# Substitution trials in a nanobody designed against a DUF4911 domain-containing protein

The target was a DUF4911 domain-containing protein from Leptotrichiaceae.

Target sequence: MIDYEYIIKIDRKDIDIMNKITEAYEGIGNIRTLSASEGLVKILTNKYFLNDVDLMLEKIRKVFKINVEVLSIKKWEGEI

Starting nanobody (VHH), numbered sequentially along the chain: QGQLVESGGGLVQPGGSLRLSCADAGDTSSSILTAWYRQAPGKERELVARINSGGIIIYADFVKGRFTISRDNAKSTLYLQMNSLKPEDTAMYYCARTDYGDDDSGRDYWGQGTRVTVSA

The predicted pose of the binder on its target:
Amino acid sequence: MIDYEYIIKIDRKDIDIMNKITEAYEGIGNIRTLSASEGLVKILTNKYFLNDVDLMLEKIRKVFKINVEVLSIKKWEGEI
Amino acid sequence: QGQLVESGGGLVQPGGSLRLSCADAGDTSSSILTAWYRQAPGKERELVARINSGGIIIYADFVKGRFTISRDNAKSTLYLQMNSLKPEDTAMYYCARTDYGDDDSGRDYWGQGTRVTVSA
Repeated sequence: MIDYEYIIKIDRKDIDIMNKITEAYEGIGNIRTLSASEGLVKILTNKYFLNDVDLMLEKIRKVFKINVEVLSIKKWEGEI
Repeated sequence: QGQLVESGGGLVQPGGSLRLSCADAGDTSSSILTAWYRQAPGKERELVARINSGGIIIYADFVKGRFTISRDNAKSTLYLQMNSLKPEDTAMYYCARTDYGDDDSGRDYWGQGTRVTVSA
């Protein structure tokens, strides 16, 4: 069940590696590219993995030197 | 004494208000998340509200606009303004901070909690 959606801005050159890193964290979230030209991706997750996603993003910033800007975290508005 | 100290809890009637404070004397330079959690008797600890380092706030569903989380970075203090309190808000309220350490792992720090009781 998806509870939250991260909207993230990164440099266009980093989209492929961002997708691969996030997929290596299998089970905490699903990444989808929203706009390759604008460097926009989203990560879909649930309430149990919110903190794990934030920790992963910080590791991506610090270890992989990717400029990750979280623009919003939106609650999934669908009926549960 | 821990690094996080909650205050402001107490006994209040339904419909009342309380303002919780969390003083954080620790080194917060590695902080990526600060949050309020609560635990009622016989229940699991649950998120109330959190703020990430970019200032993005998440509230639990049960808050429904009644609570407001805020942070005063100059004072290293996290707040929870609680309005329109209901008996089901009765719980121990905990302040938490999550740091990203040099070992590339997260570490959680917790306060000892402050008790909120909502009853007639």

All structures and outcomes described here were predicted computationally, and none was measured in the laboratory.

## 1. Threonine 34 to methionine

Changing threonine 34 to methionine in the binder's CDR1 left predicted binding essentially unchanged. Neither side chain made steady contact with the target, which probably explains why a longer, more hydrophobic residue mattered so little. The starting design remained the current lead.

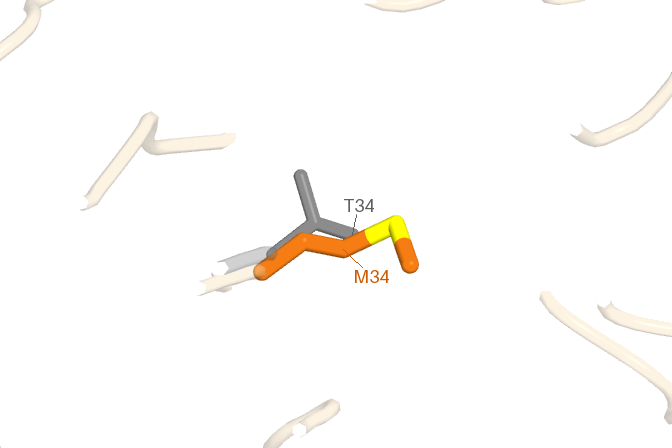
Binder threonine 34 to methionine, with the old side chain gray and the new one orange; target residues, blue in close-ups, are too distant to be drawn here. Here and below, any dashes link polar atoms that lie close in one sampled model; the description keeps to bonds found in a majority of the models.

## 2. Arginine 50 to tyrosine

The substitution of arginine 50 to tyrosine in CDR2 ranked far worse and was discarded. Binder Arg50 had formed hydrogen bonds with target Tyr6 and Asn51 and a salt bridge with target Asp54. The variant could not be placed on the target with confidence. Because tyrosine is uncharged, loss of the ion pair was a plausible cause.

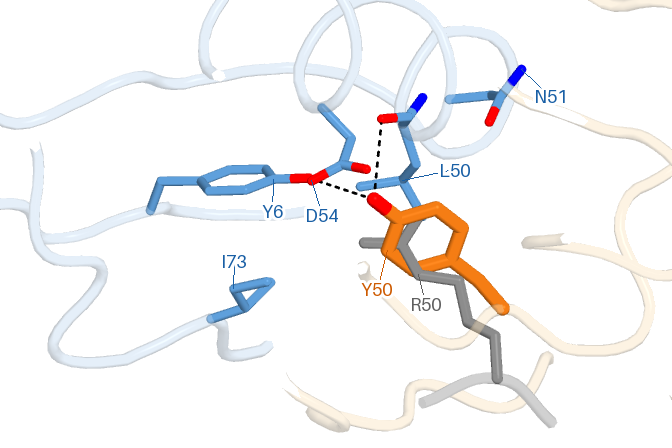
Binder arginine 50 to tyrosine, with target Tyr6, Leu50, Asn51, Asp54 and Ile73.

## 3. Leucine 33 to valine

With leucine 33 changed to valine in CDR1, the modelled interface improved, and this variant became the current lead. The leucine had rested against Asn51 and Asp54 in a target helix, whereas the valine touched only Asp54. Target Asn51 also changed hydrogen-bond partners, from Tyr37 in the binder's framework to Thr98 in its CDR3, and Thr98 gained contact with target Leu55. The shorter side chain may have left room for CDR3 to settle against the helix.

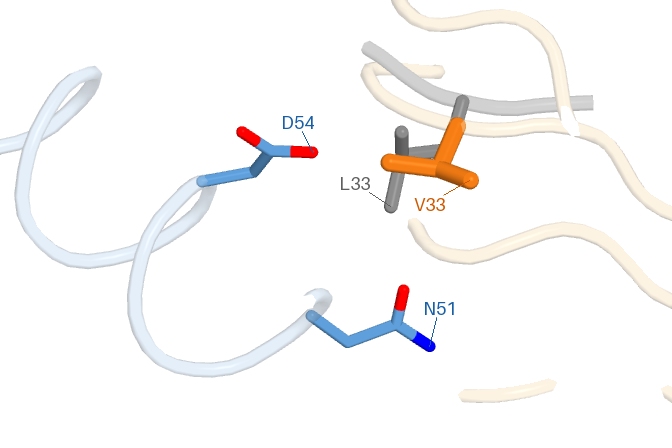
Binder leucine 33 to valine, with target Asn51 and Asp54.

## 4. Isoleucine 32 to asparagine

Changing isoleucine 32 to asparagine in CDR1 was predicted to weaken binding greatly, so the isoleucine was kept. It had lain across Asp54, Leu55 and Glu58 of the target helix, and without it no reliable binding arrangement emerged. Although that patch includes acidic residues, Leu55 and the carbon portions of its neighbours offer a nonpolar surface, which a small polar amide would probably cover poorly.

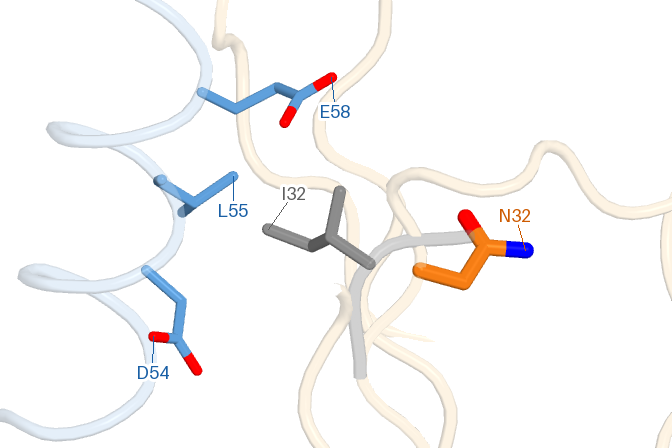
Binder isoleucine 32 to asparagine, superimposed on the earlier design's pose, with target Asp54, Leu55 and Glu58.

## 5. Arginine 50 to serine

Predicted binding was sharply reduced by changing arginine 50 to serine, and the substitution was dropped. In the current lead, binder Arg50 lay against target Leu50, hydrogen-bonded to Asn51 and paired with the charge of Asp54. The position of the serine variant on the target was uncertain. Serine can form hydrogen bonds, but it lacks the charge and presumably the reach to replace these interactions.

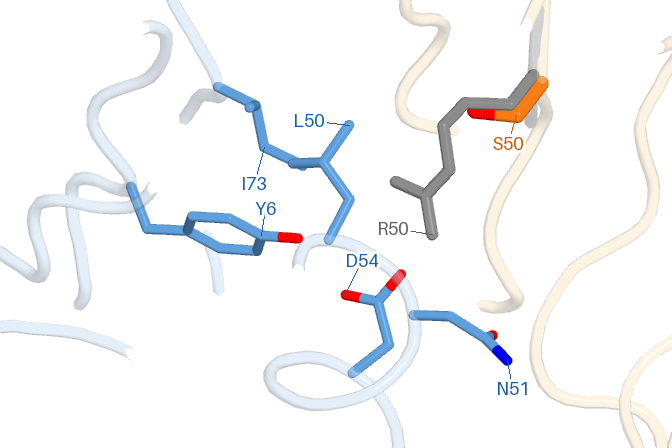
Binder arginine 50 to serine, with target Tyr6, Leu50, Asn51, Asp54 and Ile73.

## 6. Arginine 50 to methionine

The change of arginine 50 to methionine ranked far worse than the current lead, which was retained. No dependable complex was predicted. Methionine resembles the long, flexible stem of arginine but has no charged, hydrogen-bond-donating tip to offer target Asp54 and Asn51. The result suggested that length and nonpolar surface near target Leu50 were insufficient by themselves.

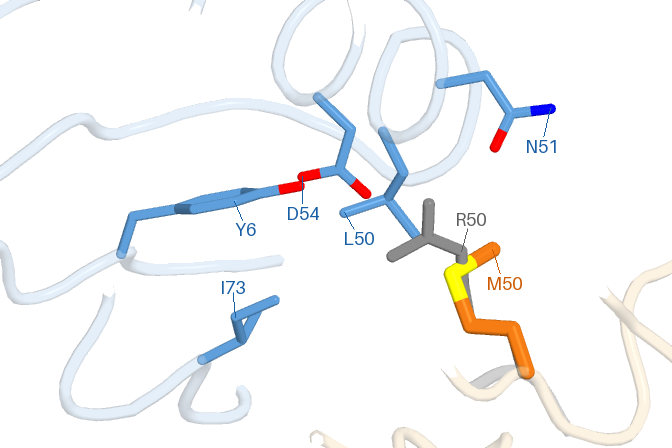
Binder arginine 50 to methionine, superimposed on the earlier design's pose, with target Tyr6, Leu50, Asn51, Asp54 and Ile73.

## 7. Asparagine 52 to lysine

When asparagine 52 in CDR2 was changed to lysine, the modelled interface deteriorated severely, and the variant was set aside. The asparagine had only grazed target Asp54 and Ile73, so the lost contacts did not explain why the binder's placement became uncertain. Lysine might seem to suit the nearby aspartate, but it may have been too long for the space or repelled by binder Arg50, which already engaged that residue.

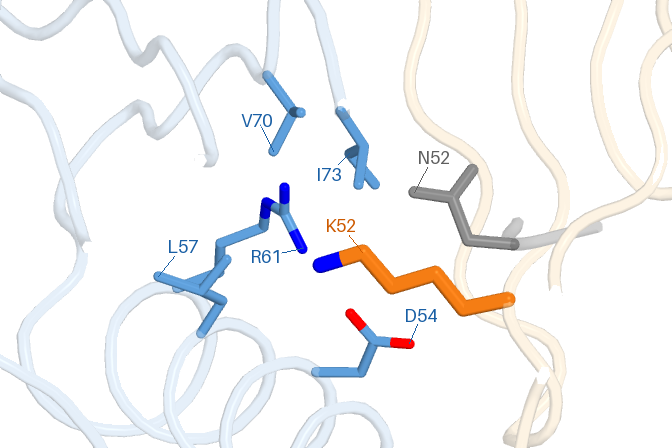
Binder asparagine 52 to lysine, with target Asp54, Leu57, Arg61, Val70 and Ile73.

## 8. Isoleucine 58 to aspartate

Changing isoleucine 58 to aspartate in CDR2 reduced predicted binding and was not carried forward. The isoleucine had covered a hydrophobic patch formed by target Tyr4, Leu50 and Ile73. The aspartate still touched Tyr4 and formed a hydrogen bond with it, but no longer met Leu50 or Ile73. The new bond apparently did not offset the lost packing and the cost of placing a charge beside nonpolar side chains.

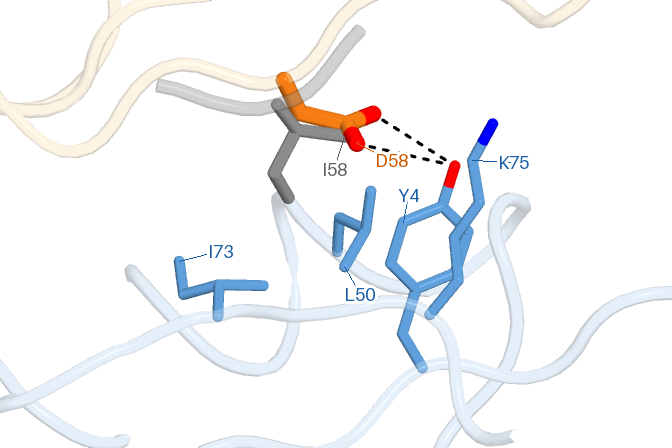
Binder isoleucine 58 to aspartate, with target Tyr4, Leu50, Ile73 and Lys75.

## 9. Arginine 50 to glutamine

The substitution of arginine 50 to glutamine was predicted to weaken binding substantially and was rejected. Glutamine made only marginal contact with target Leu50 and Asp54, preserving neither the hydrogen bond to Asn51 nor the salt bridge. A neutral amide, even on a fairly long side chain, thus seemed unable to stand in for the guanidinium group.

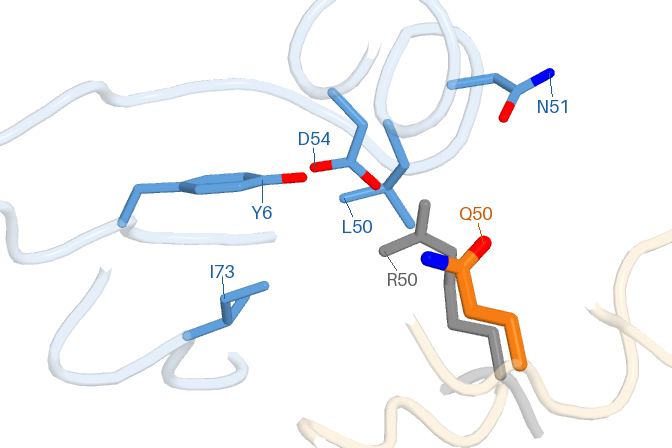
Binder arginine 50 to glutamine, with target Tyr6, Leu50, Asn51, Asp54 and Ile73.

## 10. Aspartate 104 to glutamate

With aspartate 104 changed to glutamate in CDR3, the design ranked about the same, and the current lead stood. The aspartate had touched target Lys59, while the longer glutamate formed a salt bridge with that lysine and reached target Val63. These additions brought no clear benefit, perhaps because an ion pair between flexible side chains gains little once they give up water and mobility.

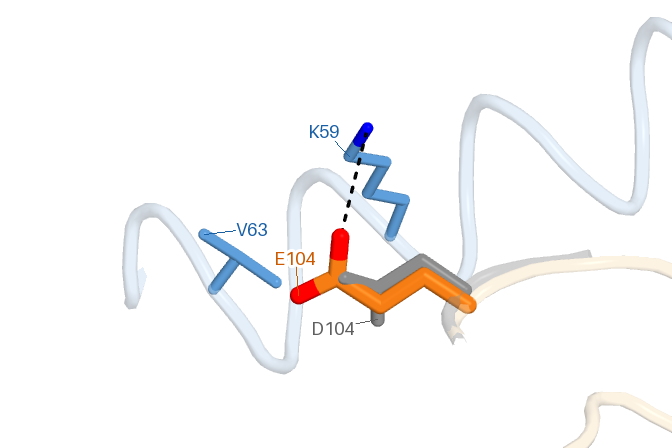
Binder aspartate 104 to glutamate, with target Lys59 and Val63.

## 11. Tyrosine 100 to arginine

The modelled interface deteriorated greatly on changing tyrosine 100 to arginine in CDR3, so the tyrosine stayed. It had lain along target Leu55, Glu58, Lys59 and Lys62, whereas the arginine variant had no well-defined position on the target. An aromatic ring can rest on the hydrocarbon stems of lysines without repelling their charges, and this design may have depended on that support.

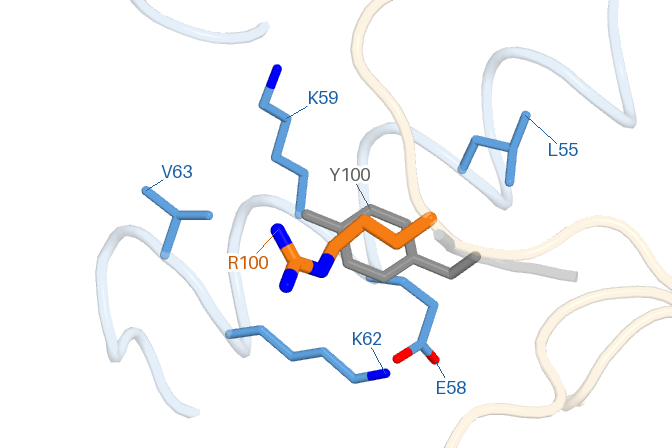
Binder tyrosine 100 to arginine, with target Leu55, Glu58, Lys59, Lys62 and Val63.

## 12. Isoleucine 58 to valine

Changing isoleucine 58 to valine improved predicted binding, and Val58 joined Val33 in the current lead. The valine maintained contact with Tyr4 and Ile73 on the target's strands but no longer reached target Leu50. No interaction was gained, so the contacts alone did not explain the improvement. Together with the aspartate result, it suggested a site that favours a compact nonpolar side chain.

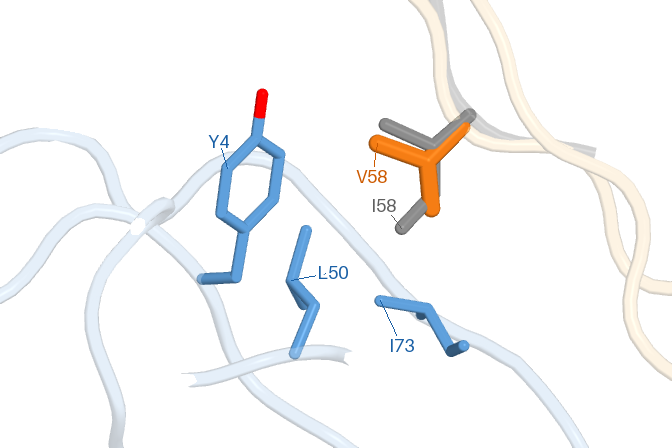
Binder isoleucine 58 to valine, with target Tyr4, Leu50 and Ile73.

## 13. Glycine 54 to tryptophan

The substitution of glycine 54 to tryptophan in CDR2 was predicted to strengthen binding and was added to the current lead. The glycine had made no steady contact with the target. The tryptophan spanned target Leu57, Glu58 and Arg61 in the helix, Val68 in a loop, and Glu69 and Val70 in a strand, and it hydrogen-bonded to the Val68 backbone. A broad indole ring with its own hydrogen-bond donor probably suited this surface between helix and strand.

Neighbouring binder residues also adjusted. Asn52 now pressed against target Asp54 and hydrogen-bonded to it, and Ser53 formed a hydrogen bond with target Glu58, while Ile32 lost its contact with target Asp54. Some of the benefit may therefore have come from a closer fit of the CDR2 loop.

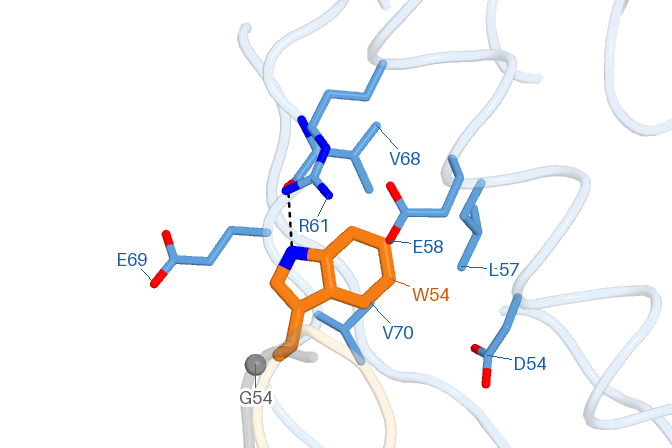
Binder glycine 54 to tryptophan, with target Asp54, Leu57, Glu58, Arg61, Val68, Glu69 and Val70.

## 14. Arginine 50 to tyrosine

Changing arginine 50 to tyrosine, this time in the design carrying Val33, Val58 and Trp54, ranked far worse and was not adopted. Unlike in trial 2, the tyrosine had defined contacts. It touched target Leu50, Asn51 and Asp54 and formed hydrogen bonds with Asp54 and the Leu50 backbone, while binder Thr98 gained packing against target Asn51. The salt bridge to Asp54 was nevertheless gone, supporting the inference that neutral contacts could not compensate for the arginine's charge.

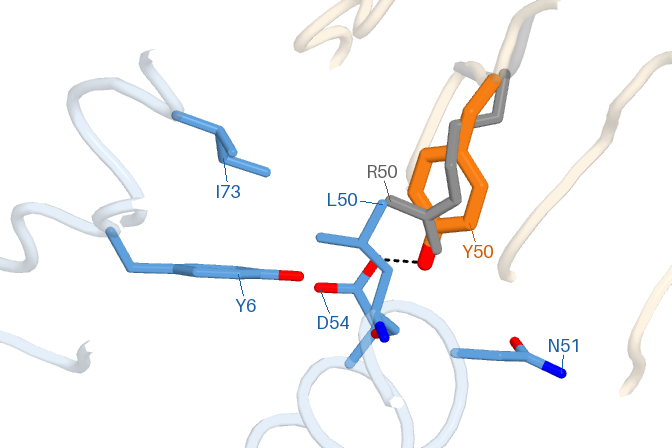
Binder arginine 50 to tyrosine, with target Tyr6, Leu50, Asn51, Asp54 and Ile73.

## 15. Glycine 106 to glutamate

Predicted binding was effectively unchanged when glycine 106 in CDR3 was changed to glutamate, and the glycine was retained. A glancing contact with target Leu55 became a fuller one, and binder Tyr100 also gained contact with that leucine. However, binder Asp104 lost its contact with target Lys59, so the gains and the loss may have roughly cancelled.

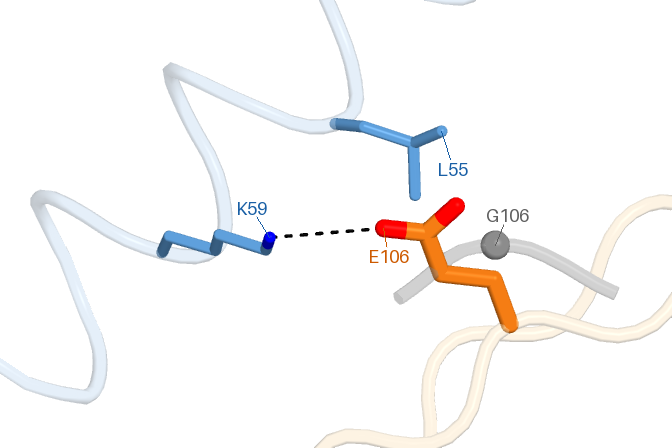
Binder glycine 106 to glutamate, with target Leu55 and Lys59.

## 16. Arginine 50 to valine

Changing arginine 50 to valine greatly reduced predicted binding, leaving the current lead in place. The variant could not be positioned reliably on the target. A short hydrocarbon side chain can supply neither the hydrogen bond to target Asn51 nor the salt bridge to target Asp54, and the rest of the interface was apparently unable to make up for them.

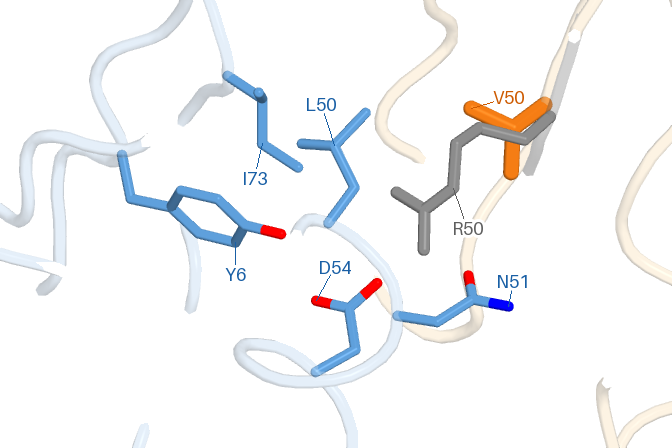
Binder arginine 50 to valine, superimposed on the earlier design's pose, with target Tyr6, Leu50, Asn51, Asp54 and Ile73.

## 17. Tyrosine 100 to arginine

The substitution of tyrosine 100 to arginine, repeated with binder Val58 and Trp54 present, ranked about level with the current lead and was not kept. The tyrosine had contacted target Glu58, Lys59 and Lys62. The arginine instead lay against target Leu55, with its positive charge close to that of Lys62, and binder Asp61 gained packing against target Lys75. The contrast with trial 11 suggested that the revised CDR2 made the complex less dependent on Tyr100, although the comparison did not separate the effects of Val58 and Trp54.

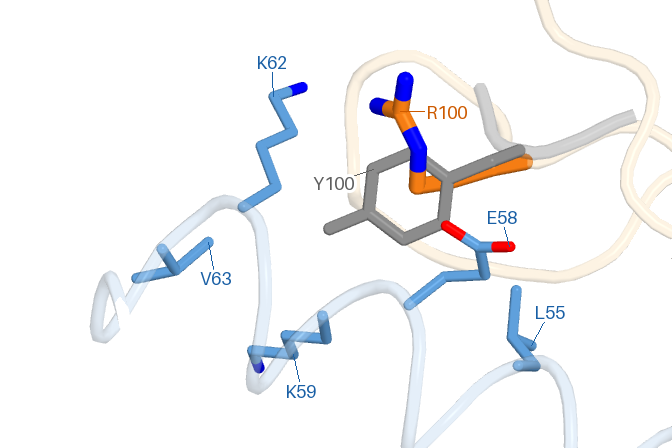
Binder tyrosine 100 to arginine, with target Leu55, Glu58, Lys59, Lys62 and Val63.

## Final design and target preferences

The best design overall was that of trial 13, which combined leucine 33 to valine, isoleucine 58 to valine and glycine 54 to tryptophan. It ranked far better than the starting nanobody, and its interface was predicted with confidence.

Final sequence: QGQLVESGGGLVQPGGSLRLSCADAGDTSSSIVTAWYRQAPGKERELVARINSWGIIVYADFVKGRFTISRDNAKSTLYLQMNSLKPEDTAMYYCARTDYGDDDSGRDYWGQGTRVTVSA

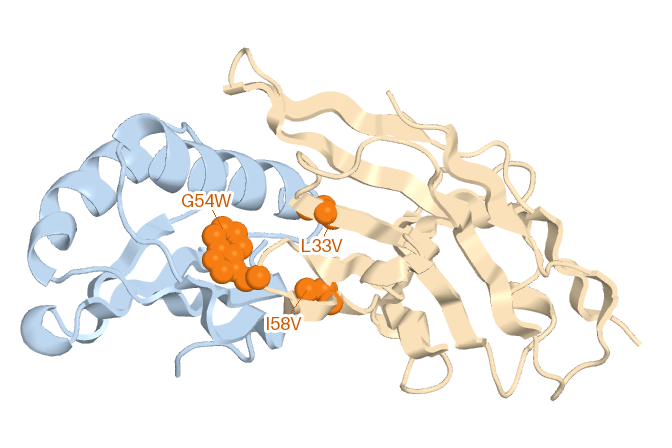
The final complex, with the target pale blue, the binder pale orange and the side chains that differ from the start shown as orange spheres.

The predictions favoured a binder that covered both the target helix and the adjacent strands, with polar contacts centred on target Asn51 and Asp54. The clearest requirement was arginine at binder position 50, paired with Asp54. Hydrogen bonds from binder Asn52, Ser53 and Thr98 accompanied it along the helix. Size preferences depended on the site: a large tryptophan was favoured at binder position 54, where it bridged helix and strand, whereas valine outranked larger aliphatic residues at positions 33 and 58. Nonpolar isoleucine was preferred over asparagine at position 32, against target Leu55.

Binder Tyr100 covered the lysine-bearing stretch of the helix, and arginine was tolerated there only after CDR2 had changed. Binder Ile56 lay against target Val70, Ser72 and Ile73, and binder Asp61 formed a salt bridge with target Lys75, although neither position was varied.

The predictions argued against a neutral residue at binder position 50, lysine at 52, and polar or charged replacements for the hydrophobic contacts, such as asparagine at 32 or aspartate at 58. Longer side chains at positions 34, 104 and 106 offered no clear predicted advantage, even where they added contacts.